Nanobody substitutions at the surface of a HicB family antitoxin

The target is a bacterial HicB family antitoxin from a type II toxin-antitoxin system. The site is an exposed strand and the helix beside it, flanked by acidic loops.

Target sequence: MSMSLKENIQAIIHRGEQQGYVAECLDINVVTQGETLDDVVYNLQEAVALHLEDENLTEFGLIDHPSILIKFELKFDSVPFLK

Starting nanobody: QVQLVESGGGLVQAGDSLRLSCAASGRTSSINSVAWFRQAPGKEREFVAAITSKGGRTYYADSVRGRFTISKDNAKNTVNLRMNSLKSEDTAIYYCAASDRVIAGGEDLGGYYDYWGQGTQVTVSS

Predicted structure:
Amino acid sequence: MSMSLKENIQAIIHRGEQQGYVAECLDINVVTQGETLDDVVYNLQEAVALHLEDENLTEFGLIDHPSILIKFELKFDSVPFLK
Amino acid sequence: QVQLVESGGGLVQAGDSLRLSCAASGRTSSINSVAWFRQAPGKEREFVAAITSKGGRTYYADSVRGRFTISKDNAKNTVNLRMNSLKSEDTAIYYCAASDRVIAGGEDLGGYYDYWGQGTQVTVSS
């Protein structure tokens, strides 16, 4: 029985401890940060590309051109504009 | 298991340069990121610089950008920190840290480093 390859790399973005944002991948060993959401998304794409450079994606369980599926973690009581 | 040993610290005058080295031993093939942190007496440990093994991407704290350079010597299996234009504010114990993760950044990411050296003292007299 062969396992199906994943179409995406999953990542979670959450607030940093002091300021900004941290992005962590769930499927590959990548962590990055950014001051804004736009920054951390850009940095995540770069870090994923760096990690996967010249790799056989099948060995990571991934299709040839995976997407990055990003989940943003927002704490309800820490997002005052949503209250 | 990975072990890290820092060297190159010492007493220098403001404006001088120093070069710190971090030698890694053990299961070093899994190391994907190396960083320098520092801690002055009575202060929290702070990020200084980091480098990734793949791509050689570098990251610097604002306080050292333009003065410090992190680099990797694959032949010697060391990561170096060249510190130019040293200021008294640079006085601290400097720690080498490593991770098996690609850690693309620095300041809030210290918790993702698993291996730490014992530190080397840098003292900058005015």

Residues are numbered sequentially along each chain, without an antibody scheme. Every structure and outcome here reflects how a predictive model sees the interface, and none comes from an experiment.

At the start, the binder's CDR3 lies along the target strand, with Val102 and Ala104 forming backbone hydrogen bonds to target Asn29 and Val31. Binder Leu109 and Tyr112 rest on the strand surface around target Val22, Glu24 and Val31 to Gln33. In CDR2, Lys54 and Arg57 form salt bridges with target Glu55 and Glu46, respectively. Each round makes substitutions in the running best and is compared with it.

Round 1 makes R101G/E107Y in CDR3, and predicted affinity rises. Gly101 gives up most of the arginine's contact with target Asn29. Tyr107 keeps the backbone hydrogen bond to target Gln33 and adds packing against Gln19 and Gln33. An aromatic ring may suit this acidic neighborhood better than glutamate, though the two substitutions cannot be credited separately. Both are carried forward.

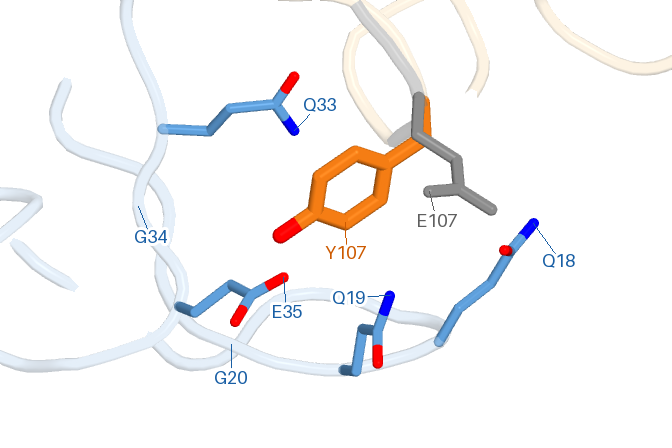
E107Y near target Gln19 and Gln33, with the old side chain in gray, the new one in orange and target residues in blue. Each close-up shows one of several predicted models, with close polar atoms joined by dashes; a bond that most other predictions lack is treated as absent in the text.

Round 2 tries L109Y, and predicted binding is far weaker. Leucine sits against target Val22, Thr32 and Gln33, whereas the tyrosine variant cannot be placed reliably on the target. The larger ring may not fit this shallow patch. Leu109 stays.

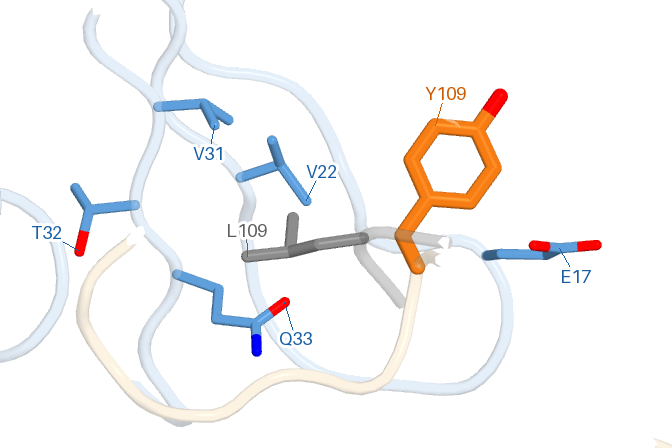
L109Y with target Val22, Val31, Thr32 and Gln33.

With T52I/D108K in round 3, predicted affinity is lower. CDR2 position 52 only grazes target Leu50 with either side chain. Asp108 lies against target Gly16 and Glu17 and hydrogen bonds to the backbone of Glu17 and Gln18, while lysine hardly reaches that loop. Losing those bonds may outweigh relief of the charge repulsion with Glu17, but Ile52 could also contribute. Neither is kept.

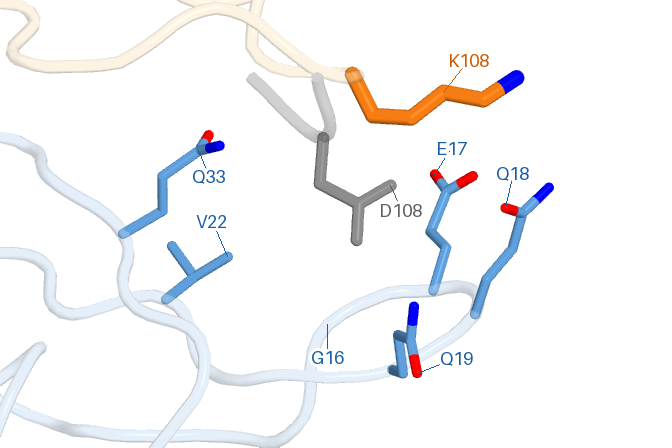
D108K beside the target loop from Gly16 to Gln19.

Round 4 combines G105H/L109Q, and the modelled interaction gets much weaker. No dependable binding pose emerges. Gly105 had only brushed target Gln33, while Leu109 had covered the Val22 patch. A polar amide is plausibly a poor replacement for that leucine, although the histidine's share is unknown. The pair is dropped.

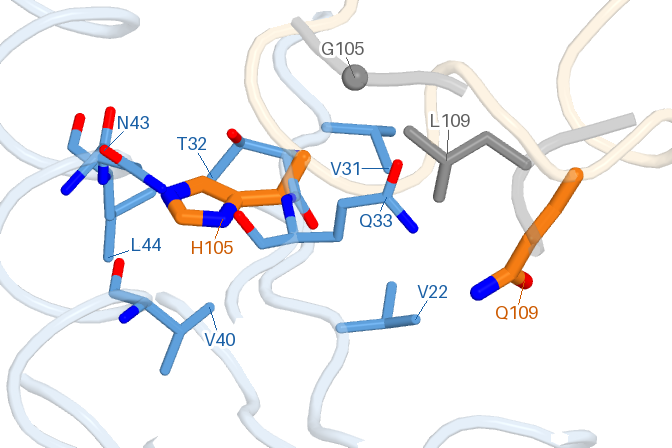
G105H/L109Q laid onto the earlier design's pose, near target Val22, Thr32, Gln33 and Asn43.

Round 5 tests L109P, and predicted affinity falls sharply. Proline leaves the leucine's patch and makes only glancing contact with target Glu17 and Gln18. Binder Ala104 also loses its hydrogen bond to target Thr32. Proline restricts the backbone, so it probably reshapes CDR3 as well as removing packing. The running best is unchanged.

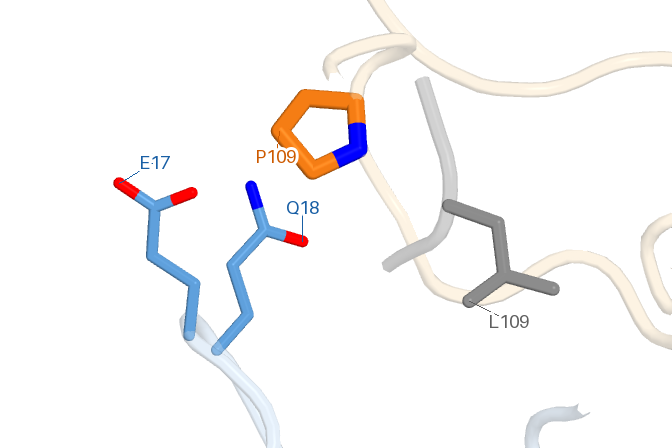
L109P near target Glu17 and Gln18, with the old binder laid onto the new pose.

In round 6, G105H/L109I, predicted binding is reduced. Isoleucine stays on target Val22 and Gln33 but trades Thr32 for Val31. His105 gains contact with target Gln33 and Asn43, while binder Gly106 loses its backbone hydrogen bond to Gln33. With the same histidine present, isoleucine is less damaging than glutamine was, suggesting that position 109 needs an aliphatic side chain. Neither substitution is retained.

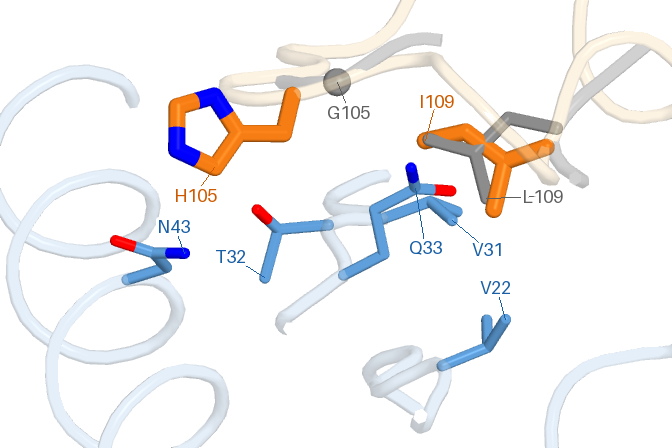
L109I/G105H with target Val22, Val31, Thr32, Gln33 and Asn43.

Round 7 introduces V102L, and predicted binding is stronger. The backbone hydrogen bonds to target Asn29 and Val31 remain. Valine packs only against His51 on the target helix, whereas leucine also reaches Ala47 and Leu50. The extra carbon appears to fill a largely nonpolar space between strand and helix. Leu102 joins the running best.

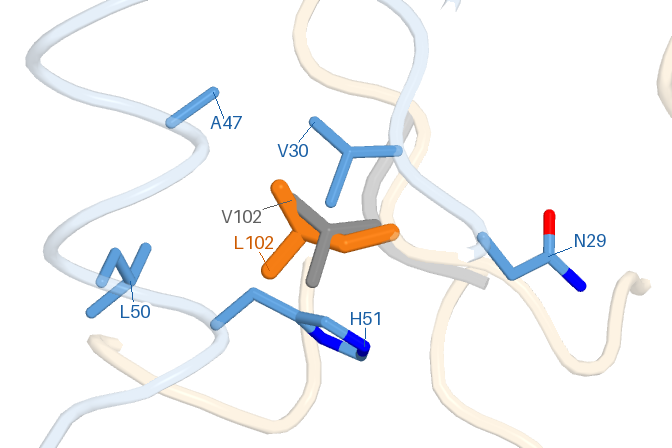
V102L facing target Ala47, Leu50 and His51.

Round 8 makes A104F, and predicted binding is essentially unchanged. The ring packs against target Thr32, Glu46, Ala47 and Leu50, and the backbone now bonds to Gln33 in place of Thr32. Meanwhile binder Asp108 loses contact with target Gly16, Leu109 with Val31, and Lys54 loses its bond to the Glu53 backbone. Gains and losses may cancel, and Ala104 remains.

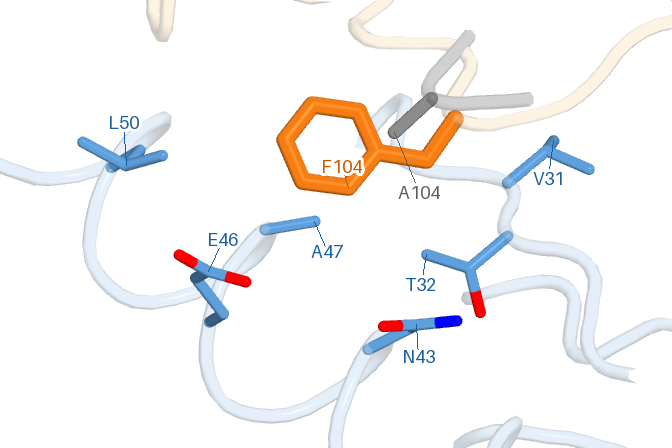
A104F among target Thr32, Glu46, Ala47 and Leu50.

For L102D/G106S in round 9, predicted affinity is much lower. Asp102 keeps the strand pairing and hydrogen bonds to target His51, but the leucine's packing on the helix is gone. Ser106 preserves the backbone bond to target Gln33, while binder Leu109 slips off Thr32 and Gln33. A charge in the nonpolar space is a likely cost, though the serine is not tested alone. Both are discarded.

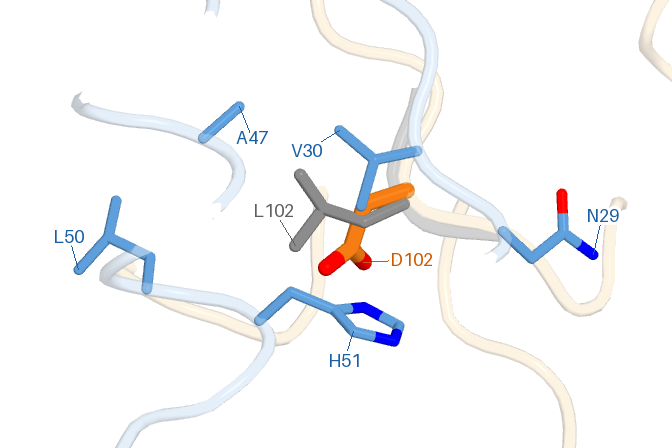
L102D with target Asn29, Ala47, Leu50 and His51.

Round 10 tries D100N, and predicted affinity holds steady. Both side chains sit at the fringe of the interface, scarcely meeting target Asn29, so the charge here seems to matter little. Asp100 stays.

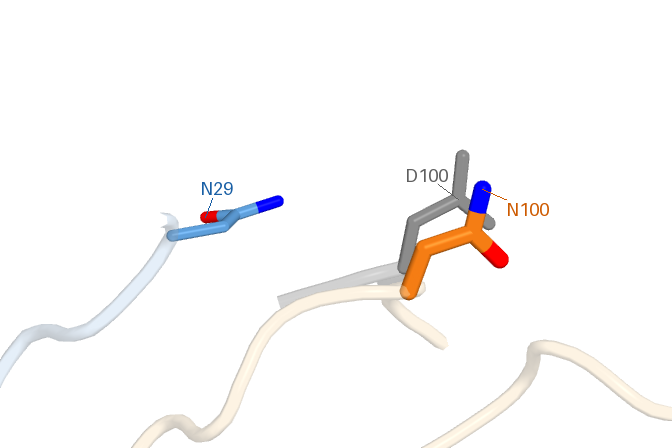
D100N next to target Asn29.

Round 11 tests D108N, and the modelled interaction is about as strong as before. Asparagine gives up the aspartate's contacts with target Gly16 to Gln18, along with the repulsion from Glu17. It instead bonds to the Gln19 backbone, packs on Val22 and reaches Gln33 through its own backbone. The two arrangements appear interchangeable, and Asp108 is retained.

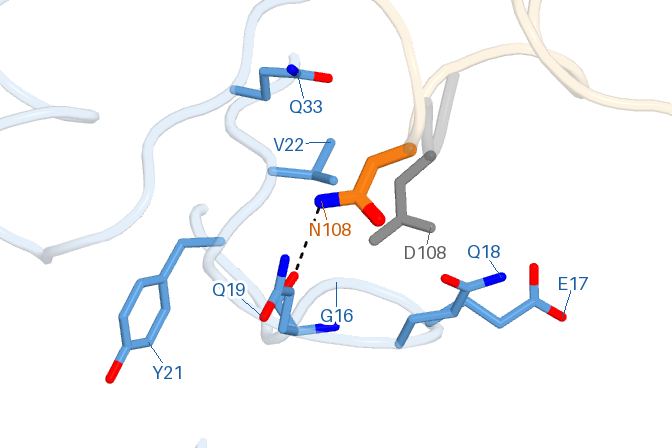
D108N with target Gly16 to Gln19, Val22 and Gln33.

Round 12 brings A104I, and predicted binding is weaker. Isoleucine keeps the backbone bonds to target Val31 and Thr32 and adds packing on Thr32 and Ala47, while binder Leu109 loses Val31. Since the larger phenylalanine was tolerated, size alone is an unlikely cause. Branching close to the backbone may be awkward here. The substitution is set aside.

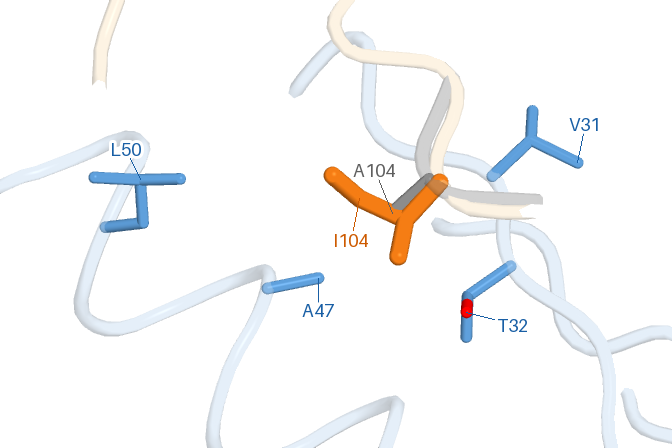
A104I near target Val31, Thr32, Ala47 and Leu50.

With G105D/Y107S in round 13, predicted affinity drops steeply. Asp105 makes little contact with the target, and Ser107 hydrogen bonds to target Gln33 without the tyrosine's packing. Binder Gly106 loses its bond to Gln33, and Asp108 loosens from Gly16 and Glu17. The damage seems to spread along the loop, and either substitution could be responsible. Neither goes forward.

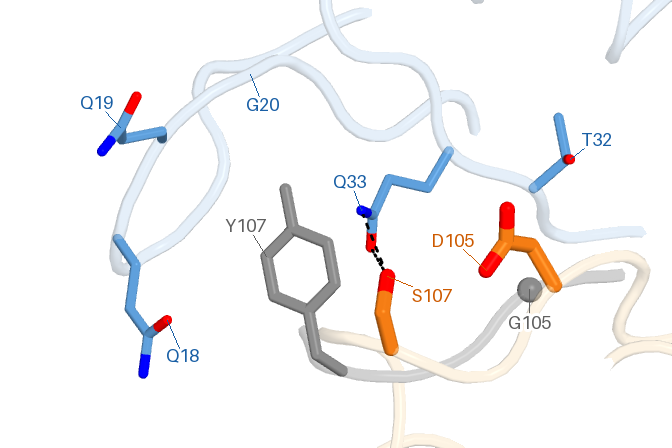
Y107S/G105D near target Gln18, Gln19, Thr32 and Gln33.

Round 14 makes I103M, and predicted binding is reduced. Methionine packs on target Val31, which isoleucine only skims, so the contacts do not explain the result. Ile103 stays.

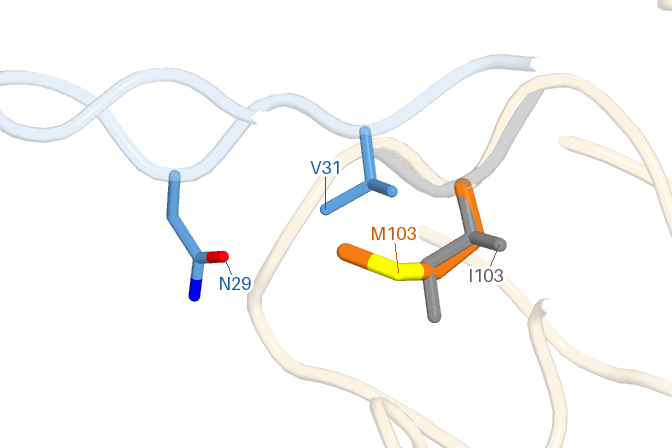
I103M beside target Asn29 and Val31.

Round 15 pairs L102V/Y107L, and the modelled interaction gets weaker. Returning to valine removes the packing on target Ala47 and Leu50. Leu107 keeps the backbone bond to target Gln33 but moves its side-chain contact to Gln18. The valine could account for the decline, given round 7, so the effect of Leu107 is unclear. The running best stands.

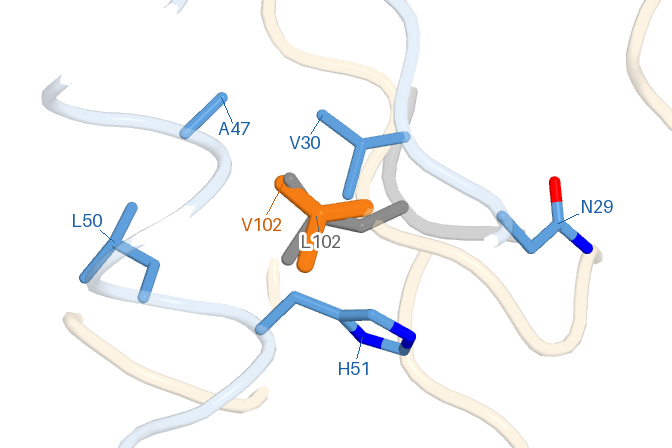
L102V with target Ala47, Leu50 and His51.

Round 16 tries L102I/L109Y, and predicted affinity is far lower. Both leucines had packed on the target, one on the helix and one on the strand, and the variant has no trustworthy pose. Tyr109 alone had the same effect in round 2, so little can be inferred about Ile102. Both leucines are kept.

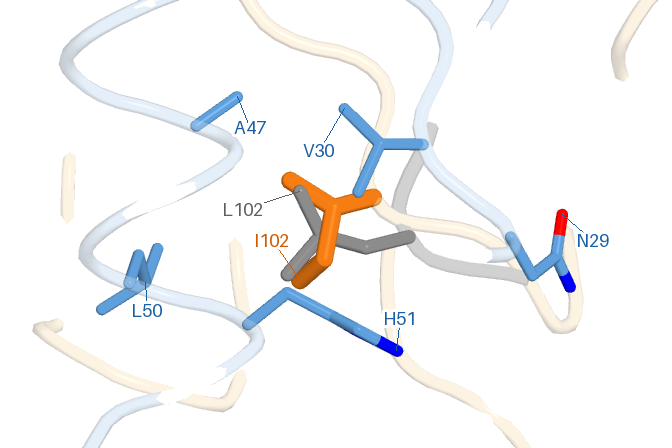
L102I with target Asn29, Val30, Ala47, Leu50 and His51.

In round 17, L102F/Y112F, predicted affinity falls. Phe102 retains the leucine's contacts and adds target Val30. Phe112, in CDR3, still covers target Val22, Glu24 and Val31 but lacks the hydroxyl that bonded to Glu24. The lost bond, crowding at position 102, or both may be the cause. The pair is not adopted.

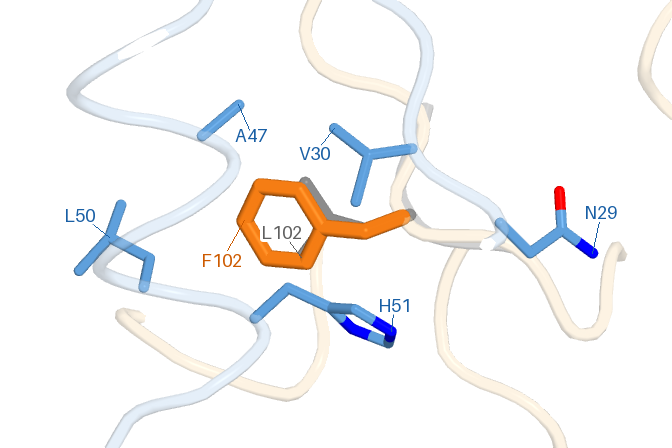
L102F among target Val30, Ala47, Leu50 and His51.

Round 18 makes R57K/G105K, and predicted binding is weaker. Lys57 does not reproduce the arginine's salt bridge with target Glu46, despite carrying the same charge. Lys105 reaches target Asn43, but binder Gly106 again loses its bond to Gln33, and Asp108 stops packing on Gly16 and Glu17. Either the missing bridge or the disturbed loop could explain the decline. Neither substitution is kept.

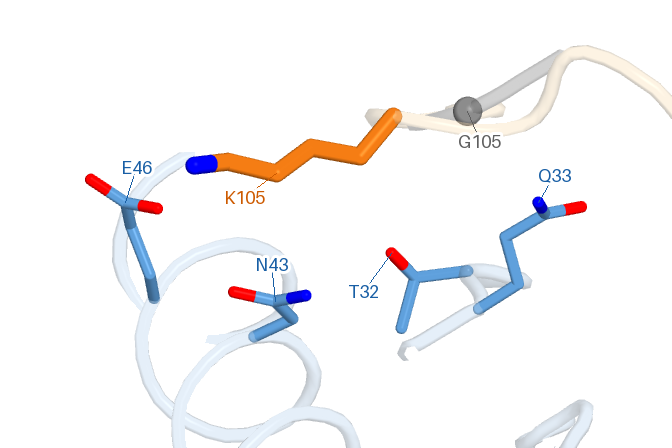
G105K near target Thr32, Gln33, Asn43 and Glu46.

The best design overall is the one from round 7, carrying R101G/V102L/E107Y. Its predicted binding is much stronger than that of the starting nanobody, and its modelled interface is of moderate confidence.

Final nanobody: QVQLVESGGGLVQAGDSLRLSCAASGRTSSINSVAWFRQAPGKEREFVAAITSKGGRTYYADSVRGRFTISKDNAKNTVNLRMNSLKSEDTAIYYCAASDGLIAGGYDLGGYYDYWGQGTQVTVSS

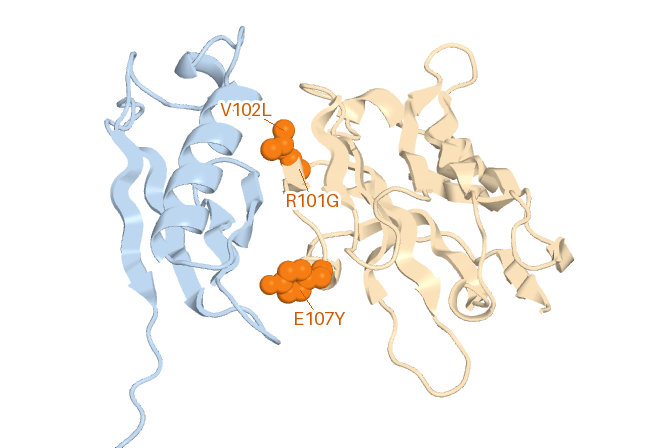
The whole final complex, with the target in pale blue, the binder in pale orange and side chains that differ from the start as orange spheres.

The predictions favor a CDR3 that pairs its backbone with target Asn29 and Val31 and holds a leucine on either side of that pairing. Binder Leu102 reaches the helix at Ala47, Leu50 and His51, where valine falls short and aspartate looks unsuitable. Leu109 covers target Val22 and Val31 to Gln33. Every variant replacing it has lower predicted affinity, most sharply those with tyrosine, proline or glutamine.

Around these anchors, the predictions favor Tyr107 against target Gln33, together with Gly101. They also support keeping Tyr112 bonded to target Glu24, and Lys54 and Arg57 paired with Glu55 and Glu46, although none of these is tested in isolation. Gly105 is best left alone: its replacements, always made alongside another substitution, all accompany weaker predicted binding and cost Gly106 its bond to Gln33 wherever a pose is available.

Positions 100 and 108 accept aspartate or asparagine, and position 104 accepts alanine or phenylalanine. Ile104 and Met103 are disfavored even though each adds packing. On this target, the predictions favor filling the space beside the helix while preserving the CDR3 backbone's hold on the strand.